A protein surface that mixes charged side chains, exposed backbone and hydrophobic patches poses a chemical problem: a binder must cover the greasy parts while compensating the polar groups for the water they lose. The target here, a putative kinase from Microbacteriaceae, offered such a surface across several helices and loops.

Target sequence: MTTVVLLCGVAGAGKTTYARALEADGYVRVSYDEEMWMLGYDSIHVTPEALGEADRRVRNRLRAAIASGTPVVLDASLSTRAVRDELRAFVRDAGGEPVLVVVDAPLEALVDRVGRRRGSTGPNALHLDESALRRYHAAFEFPADDEPHTRVETG

Starting minibinder, 65 residues: MSDEKTYLLVRRDGYINVVDLEKKRVFAVRGGELVPLFIDPQVYIVNFEYEEATKEEVEEVLREN

The two are predicted to dock like this:
Amino acid sequence: MTTVVLLCGVAGAGKTTYARALEADGYVRVSYDEEMWMLGYDSIHVTPEALGEADRRVRNRLRAAIASGTPVVLDASLSTRAVRDELRAFVRDAGGEPVLVVVDAPLEALVDRVGRRRGSTGPNALHLDESALRRYHAAFEFPADDEPHTRVETG
Amino acid sequence: MSDEKTYLLVRRDGYINVVDLEKKRVFAVRGGELVPLFIDPQVYIVNFEYEEATKEEVEEVLREN
């Protein structure tokens, strides 16, 4: 059974740092931001076309890692229970074992981290204004007790 | 019933995405069908212009695409 770590959390929580640690330990790291960057898009100029293609590429990379027996970490946000439920089903159907890891920090820490990263370049550069971040956080459906998960706090 | 606007339509450059606000899921319109994406609805709400739609309006979009 191939382990598939599913990261869940708001921008700035530390998901990419967590994912890179697993990558250094032999996991394949799959990331929506990286897939869009490889297509020529960045976080400032996201389009519906880029998101759809990135999703297709993420699905293909997940399937390939699971089929090869290689542990994989998905660096995504997964803000709703509905998305997490369907992604877990997708992983299980492909022969993998999904493991949900919530990476979290207090909202004001997230606001501070995201603000410091504005103007950065590369696939992990953040461009999200404070009001958008606060709305995203308010709408985020963090896993409840009935949803198996591990929680990692980074601030 | 059918006049409740519980969807968002995002149209750009011939691409159509649908956000189902009740199911909290995002779909691409491909070949007249809704293809689910693992992308958060909030990504669409924050980043794109959209129009609110009813279920029938979404079904019409599918028939036309």

All structures and effects on binding were computed rather than measured.

The first variant carried K24R and R25K. Binder Lys24 had made a backbone hydrogen bond to target Thr80 and a salt bridge to Glu141, while binder Arg25 had lain against target Ala82 and Val83 and paired with Glu86. One would expect this variant to bind far more weakly than the starting design, which remained the working design. No reliable pose emerged. Both charges were conserved, so side-chain shape probably mattered at one position or both.

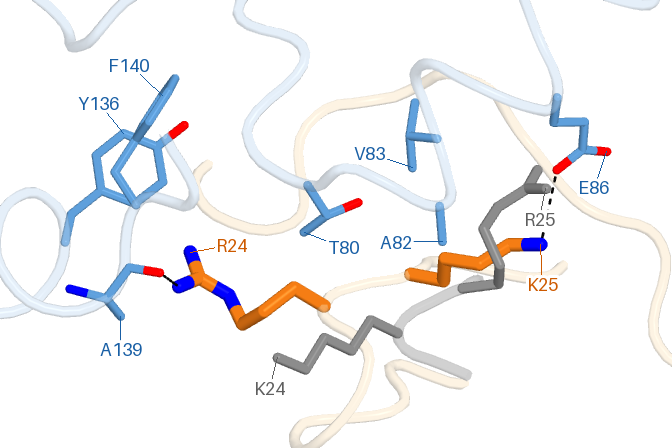
K24R and R25K near target Thr80, Val83 and Glu86, with old side chains gray, new ones orange and target residues blue. These views use one predicted model apiece and draw its polar contacts as dashes; some don't hold up in repeat predictions, and the text doesn't count them.

The next variant combined Y7F, R12K and V46E. In the binder, Tyr7 had made no steady contact, Arg12 had rested on target Pro48, and Val46 had grazed target Leu128 and Ala132. This form was predicted to perform better against the target and became the working design. Lys12 kept the proline contact, and Glu46 lay against target Arg135 and Tyr136, forming a salt bridge with the arginine. Binder Asn47 replaced Asp40 as hydrogen-bond partner of that tyrosine, and binder Val43 loosened from target Leu51. The new charge pair was a plausible cause, though it was not tested alone.

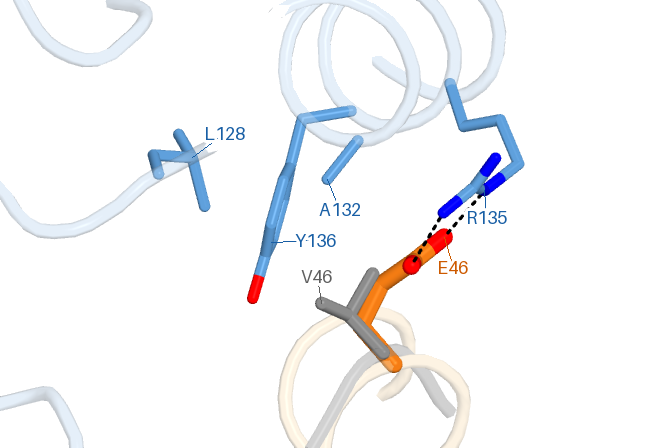
V46E near target Leu128, Ala132, Arg135 and Tyr136.

R25K, L37H and Q42M changed the binder arginine paired with target Glu86, a leucine against target Asp55, and a glutamine against target Tyr136 and Ala139. The variant was predicted to leave the binder much less able to bind. It could not be placed with confidence. R25K had now appeared in two such losses, which cast suspicion on it without isolating it.

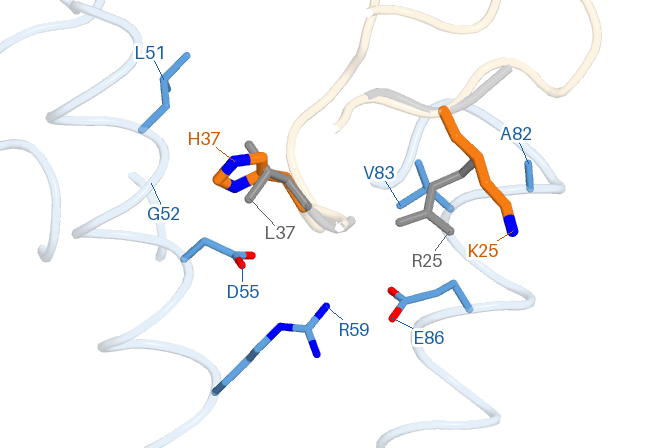
R25K and L37H near target Asp55, Arg59 and Glu86.

R30E, F38V and V43E came together. Binder Arg30 had sat near the like charge of target Arg56, and binder Val43 had brushed target Leu51 and Tyr136. Binder Phe38 had nestled against target Arg59, Glu86, Leu87 and Phe90, with a backbone hydrogen bond to Asp55. For this binder, the mutations severely hindered modelled binding. No dependable complex formed, perhaps because valine was too small to fill the ring's place.

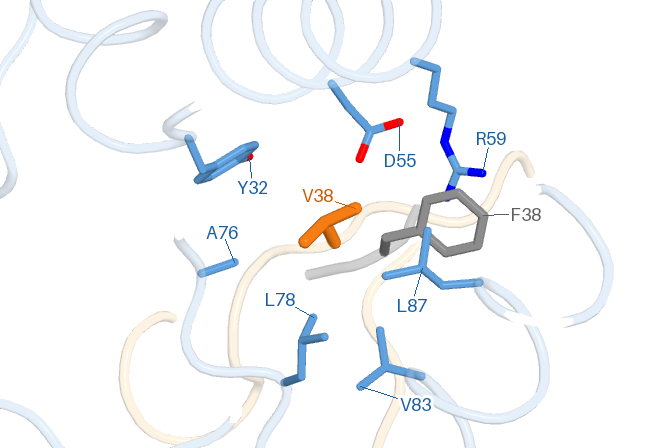
F38V near target Asp55, Arg59 and Leu87.

K23E and R30Q altered two peripheral binder residues: Lys23, lightly touching target Ala82, and Arg30, near target Arg56. The pair rendered the binder far less potent in the prediction, with no trustworthy pose. The sparse earlier contacts did not explain this.

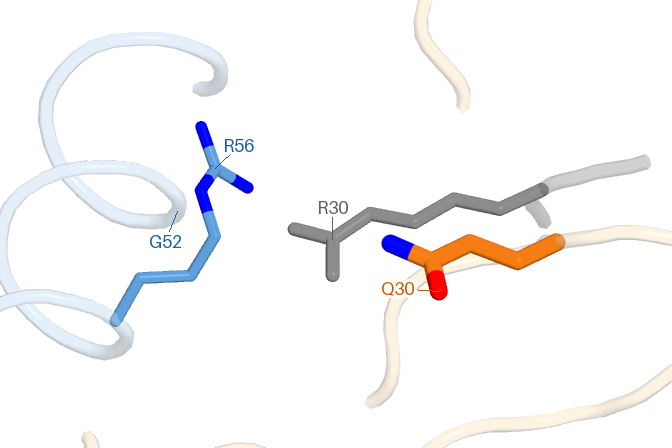
R30Q near target Gly52 and Arg56.

Y44F and E46I removed the hydroxyl from a binder tyrosine lying on target Leu51 and replaced the glutamate paired with target Arg135. One would expect this variant to bind much more weakly than the working design. Its placement was uncertain. Loss of the salt bridge may have contributed, but the starting design had docked with valine at position 46, so the missing hydroxyl or the bulkier isoleucine could also have mattered.

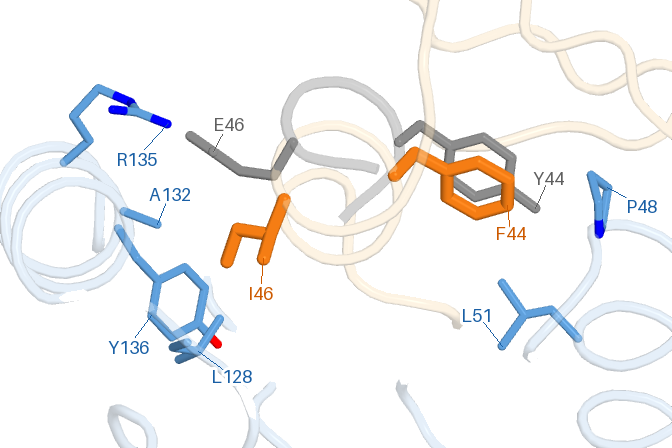
E46I and Y44F near target Leu51, Arg135 and Tyr136.

Another variant joined P36W, F38H and Y44F. Binder Pro36 had made a backbone hydrogen bond to target Arg59, while the binder's Phe38 and Tyr44 had covered hydrophobic target residues including Leu87 and Leu51, respectively. This form was computed to perform far worse than the working design. No convincing pose appeared. Histidine may have been too polar for its site, though either companion mutation could have been responsible.

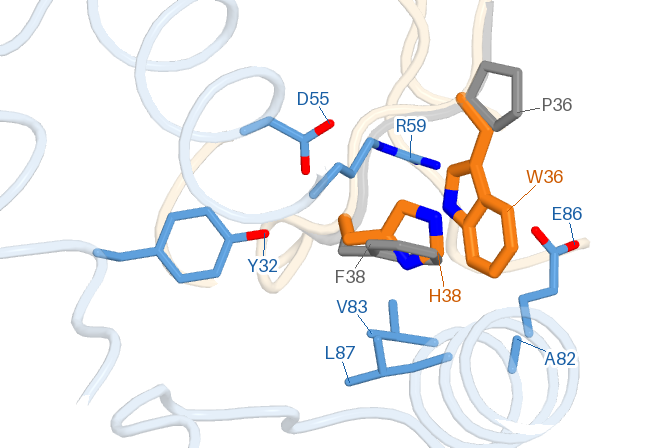
F38H and P36W, laid onto the earlier design's pose, near target Arg59, Glu86 and Leu87.

K12W, R30W and Q42W put tryptophans where the binder had touched target Pro48, approached Arg56, and contacted Tyr136 and Ala139. The variant was expected to leave the binder less able to bind. Trp12 spread over target Thr47, Pro48 and Glu49, Trp30 found no steady partner, and Trp42 met target Leu128 and Tyr136. Binder Val43 regained target Leu51, but target Thr80 lost its hydrogen bond with binder Lys24 and its contact with binder Pro41. The added bulk may have eased the binder off that loop.

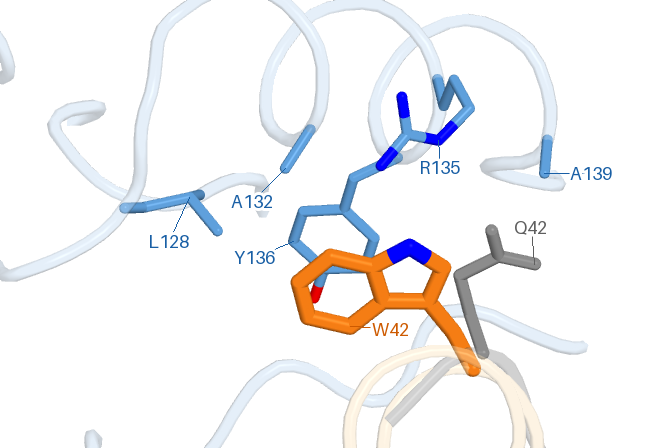
Q42W near target Leu128, Tyr136 and Ala139.

K12E, F38Y and V43L changed the binder's lysine on target Pro48, its phenyl ring beside target Leu87 and Phe90, and its valine skimming target Leu51. Together they greatly hindered predicted binding. No pose was well supported. A tyrosine hydroxyl can be costly to bury, which offered one explanation, and the charge reversal at position 12 offered another.

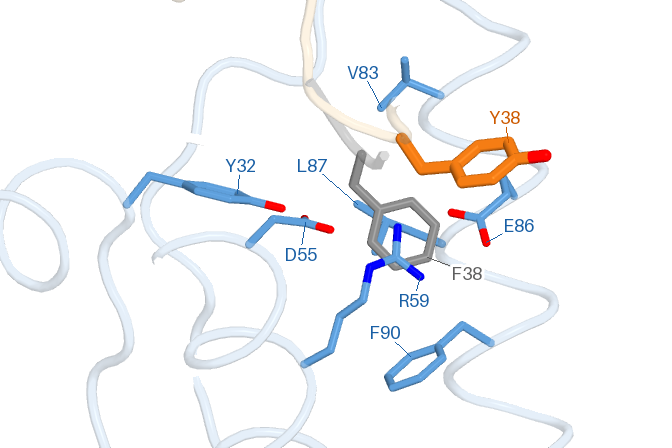
F38Y near target Arg59, Glu86, Leu87 and Phe90.

K24F and F48A replaced binder Lys24, partner of target Thr80 and Glu141, and binder Phe48, which had covered target Val46, Thr47, Pro48 and Leu51. The mutations were predicted to render the binder much less potent. It found no reliable placement, plausibly because a salt bridge and a broad hydrophobic contact were removed at once.

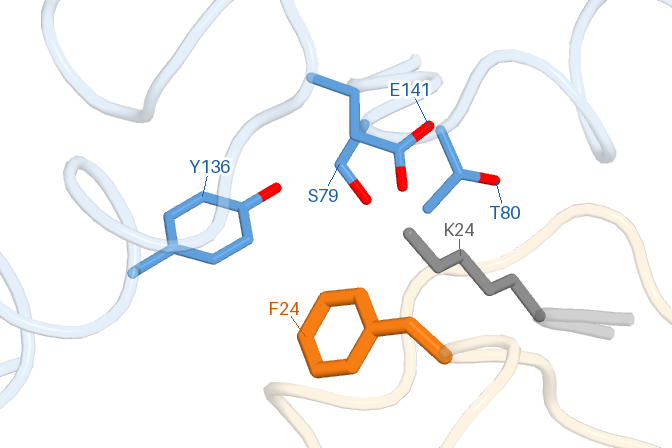
K24F near target Ser79, Thr80 and Glu141.

L37M and F38R altered neighbouring binder loop residues that had rested on target Asp55 and on the patch around Leu87. One would expect far weaker binding than with the working design. The bound arrangement was unresolved. Arginine would probably have brought positive charge into a partly hydrophobic site beside target Arg59.

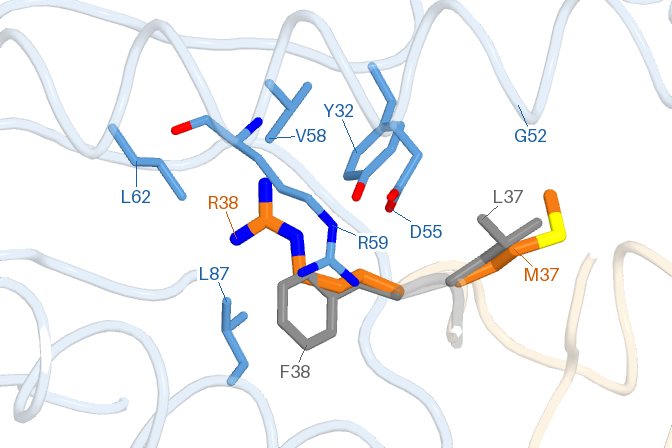
F38R and L37M, laid onto the earlier design's pose, near target Asp55, Arg59 and Leu87.

N17V and K55R changed binder Asn17, which had grazed target Pro48, and binder Lys55, which had no steady contact. This form performed better in the calculation and became the working design. Val17 still only grazed the proline, but binder Tyr15 and Tyr44 now settled against it, and binder Ile39 reached target Asp55. Tyr15 lost a hydrogen bond to target Glu49, and binder Arg25 no longer sat close to target Arg59. The benefit may have come indirectly, through a snugger fit.

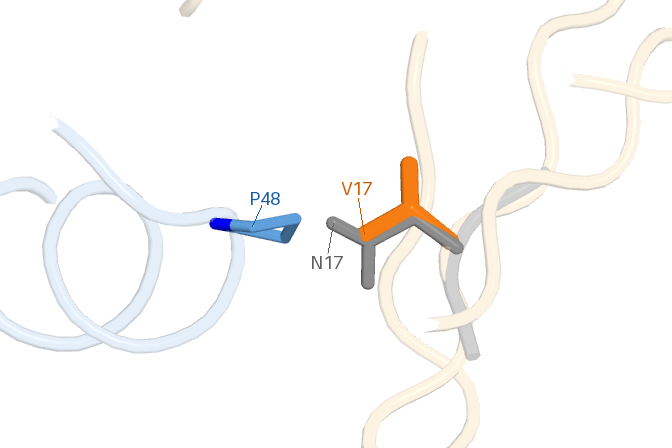
N17V near target Pro48.

M1N and V26S replaced two binder residues that had no lasting contact with the target. The variant was predicted to leave the binder better able to bind, and both mutations were carried forward. Neither new residue engaged the target, so the contacts did not explain the gain.

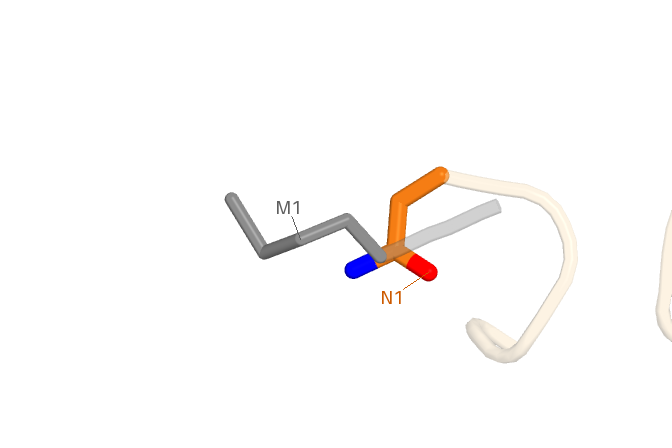
M1N, with no target residue close enough to be drawn.

V43R and F48V changed the binder's valine at the edge of target Leu51 and Tyr136 and its phenylalanine on the patch around target Pro48. The pair strongly hindered modelled binding. Arg43 formed a salt bridge with target Asp33, but Val48 made no steady contact and the pose shifted. Despite some new contacts elsewhere, binder Asp40 lost its hydrogen bonds to target Ser77 and the Ser79 backbone. The new charge pair apparently could not repay these losses, and may have encouraged the shift.

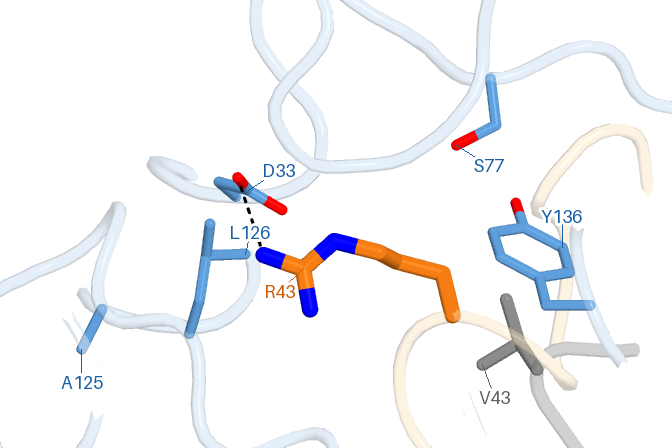
V43R, with the old binder laid onto the new pose, near target Asp33, Ser77 and Tyr136.

V17I and D40E each lengthened a side chain. Binder Val17 had brushed target Pro48, and binder Asp40 had hydrogen-bonded to target Ser77, Ser79 and the backbone of Leu78 and Ser79. The mutations rendered the binder less potent in the prediction. Ile17 sat more fully on the proline, but Glu40 kept only the hydrogen bond to Ser77, and binder Arg25 left target Val83. The extra methylene probably carried the carboxylate out of register with the loop.

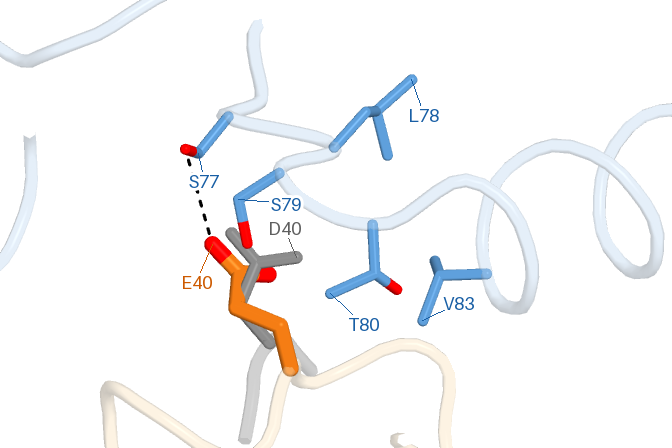
D40E near target Ser77, Leu78 and Ser79.

D40P and F48M replaced that same aspartate and the binder ring covering target Pro48 and Leu51. One would expect this variant to bind more weakly than the working design. Met48 retained the ring's partners, whereas Pro40 merely touched target Ser79. Binder Lys24 also lost its hydrogen bond to target Thr80. The likelier cause was proline's inability to satisfy the polar loop, although neither mutation was tested alone.

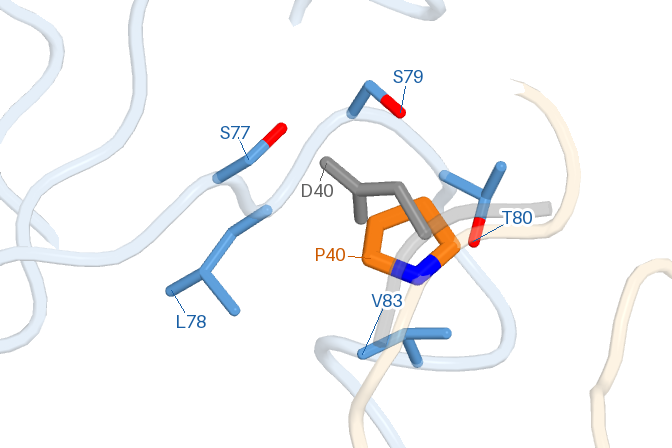
D40P near target Ser77, Ser79 and Thr80.

The best design overall carried M1N, Y7F, R12K, N17V, V26S, V46E and K55R. It had a confidently modelled interface and was predicted to bind far better than the start.

Final sequence: NSDEKTFLLVRKDGYIVVVDLEKKRSFAVRGGELVPLFIDPQVYIENFEYEEATREEVEEVLREN

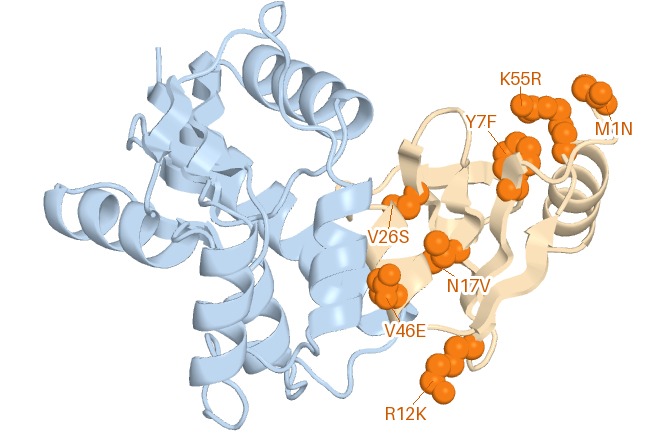
The whole final complex, with the target pale blue, the binder pale orange and side chains that differ from the start as orange spheres.

Because mutations always came in groups, the lessons for single positions remained inferences. The predictions favored two hydrophobic anchors on the binder: phenylalanine at 38, against target Leu87 and Phe90, and a large nonpolar side chain at 48, supported by Tyr44, over target Pro48 and Leu51. They favored a short carboxylate, binder Asp40, for the target loop from Ser77 to Ser79. Around these, binder Lys24, Arg25 and Glu46 complemented target Glu141, Glu86 and Arg135, respectively. They disfavored variants that replaced binder Phe38, shrank Phe48, lengthened or removed the Asp40 side chain, swapped Lys24 and Arg25, or added several tryptophans at once. Every predicted gain left that core intact and came from changes at its rim or away from the interface.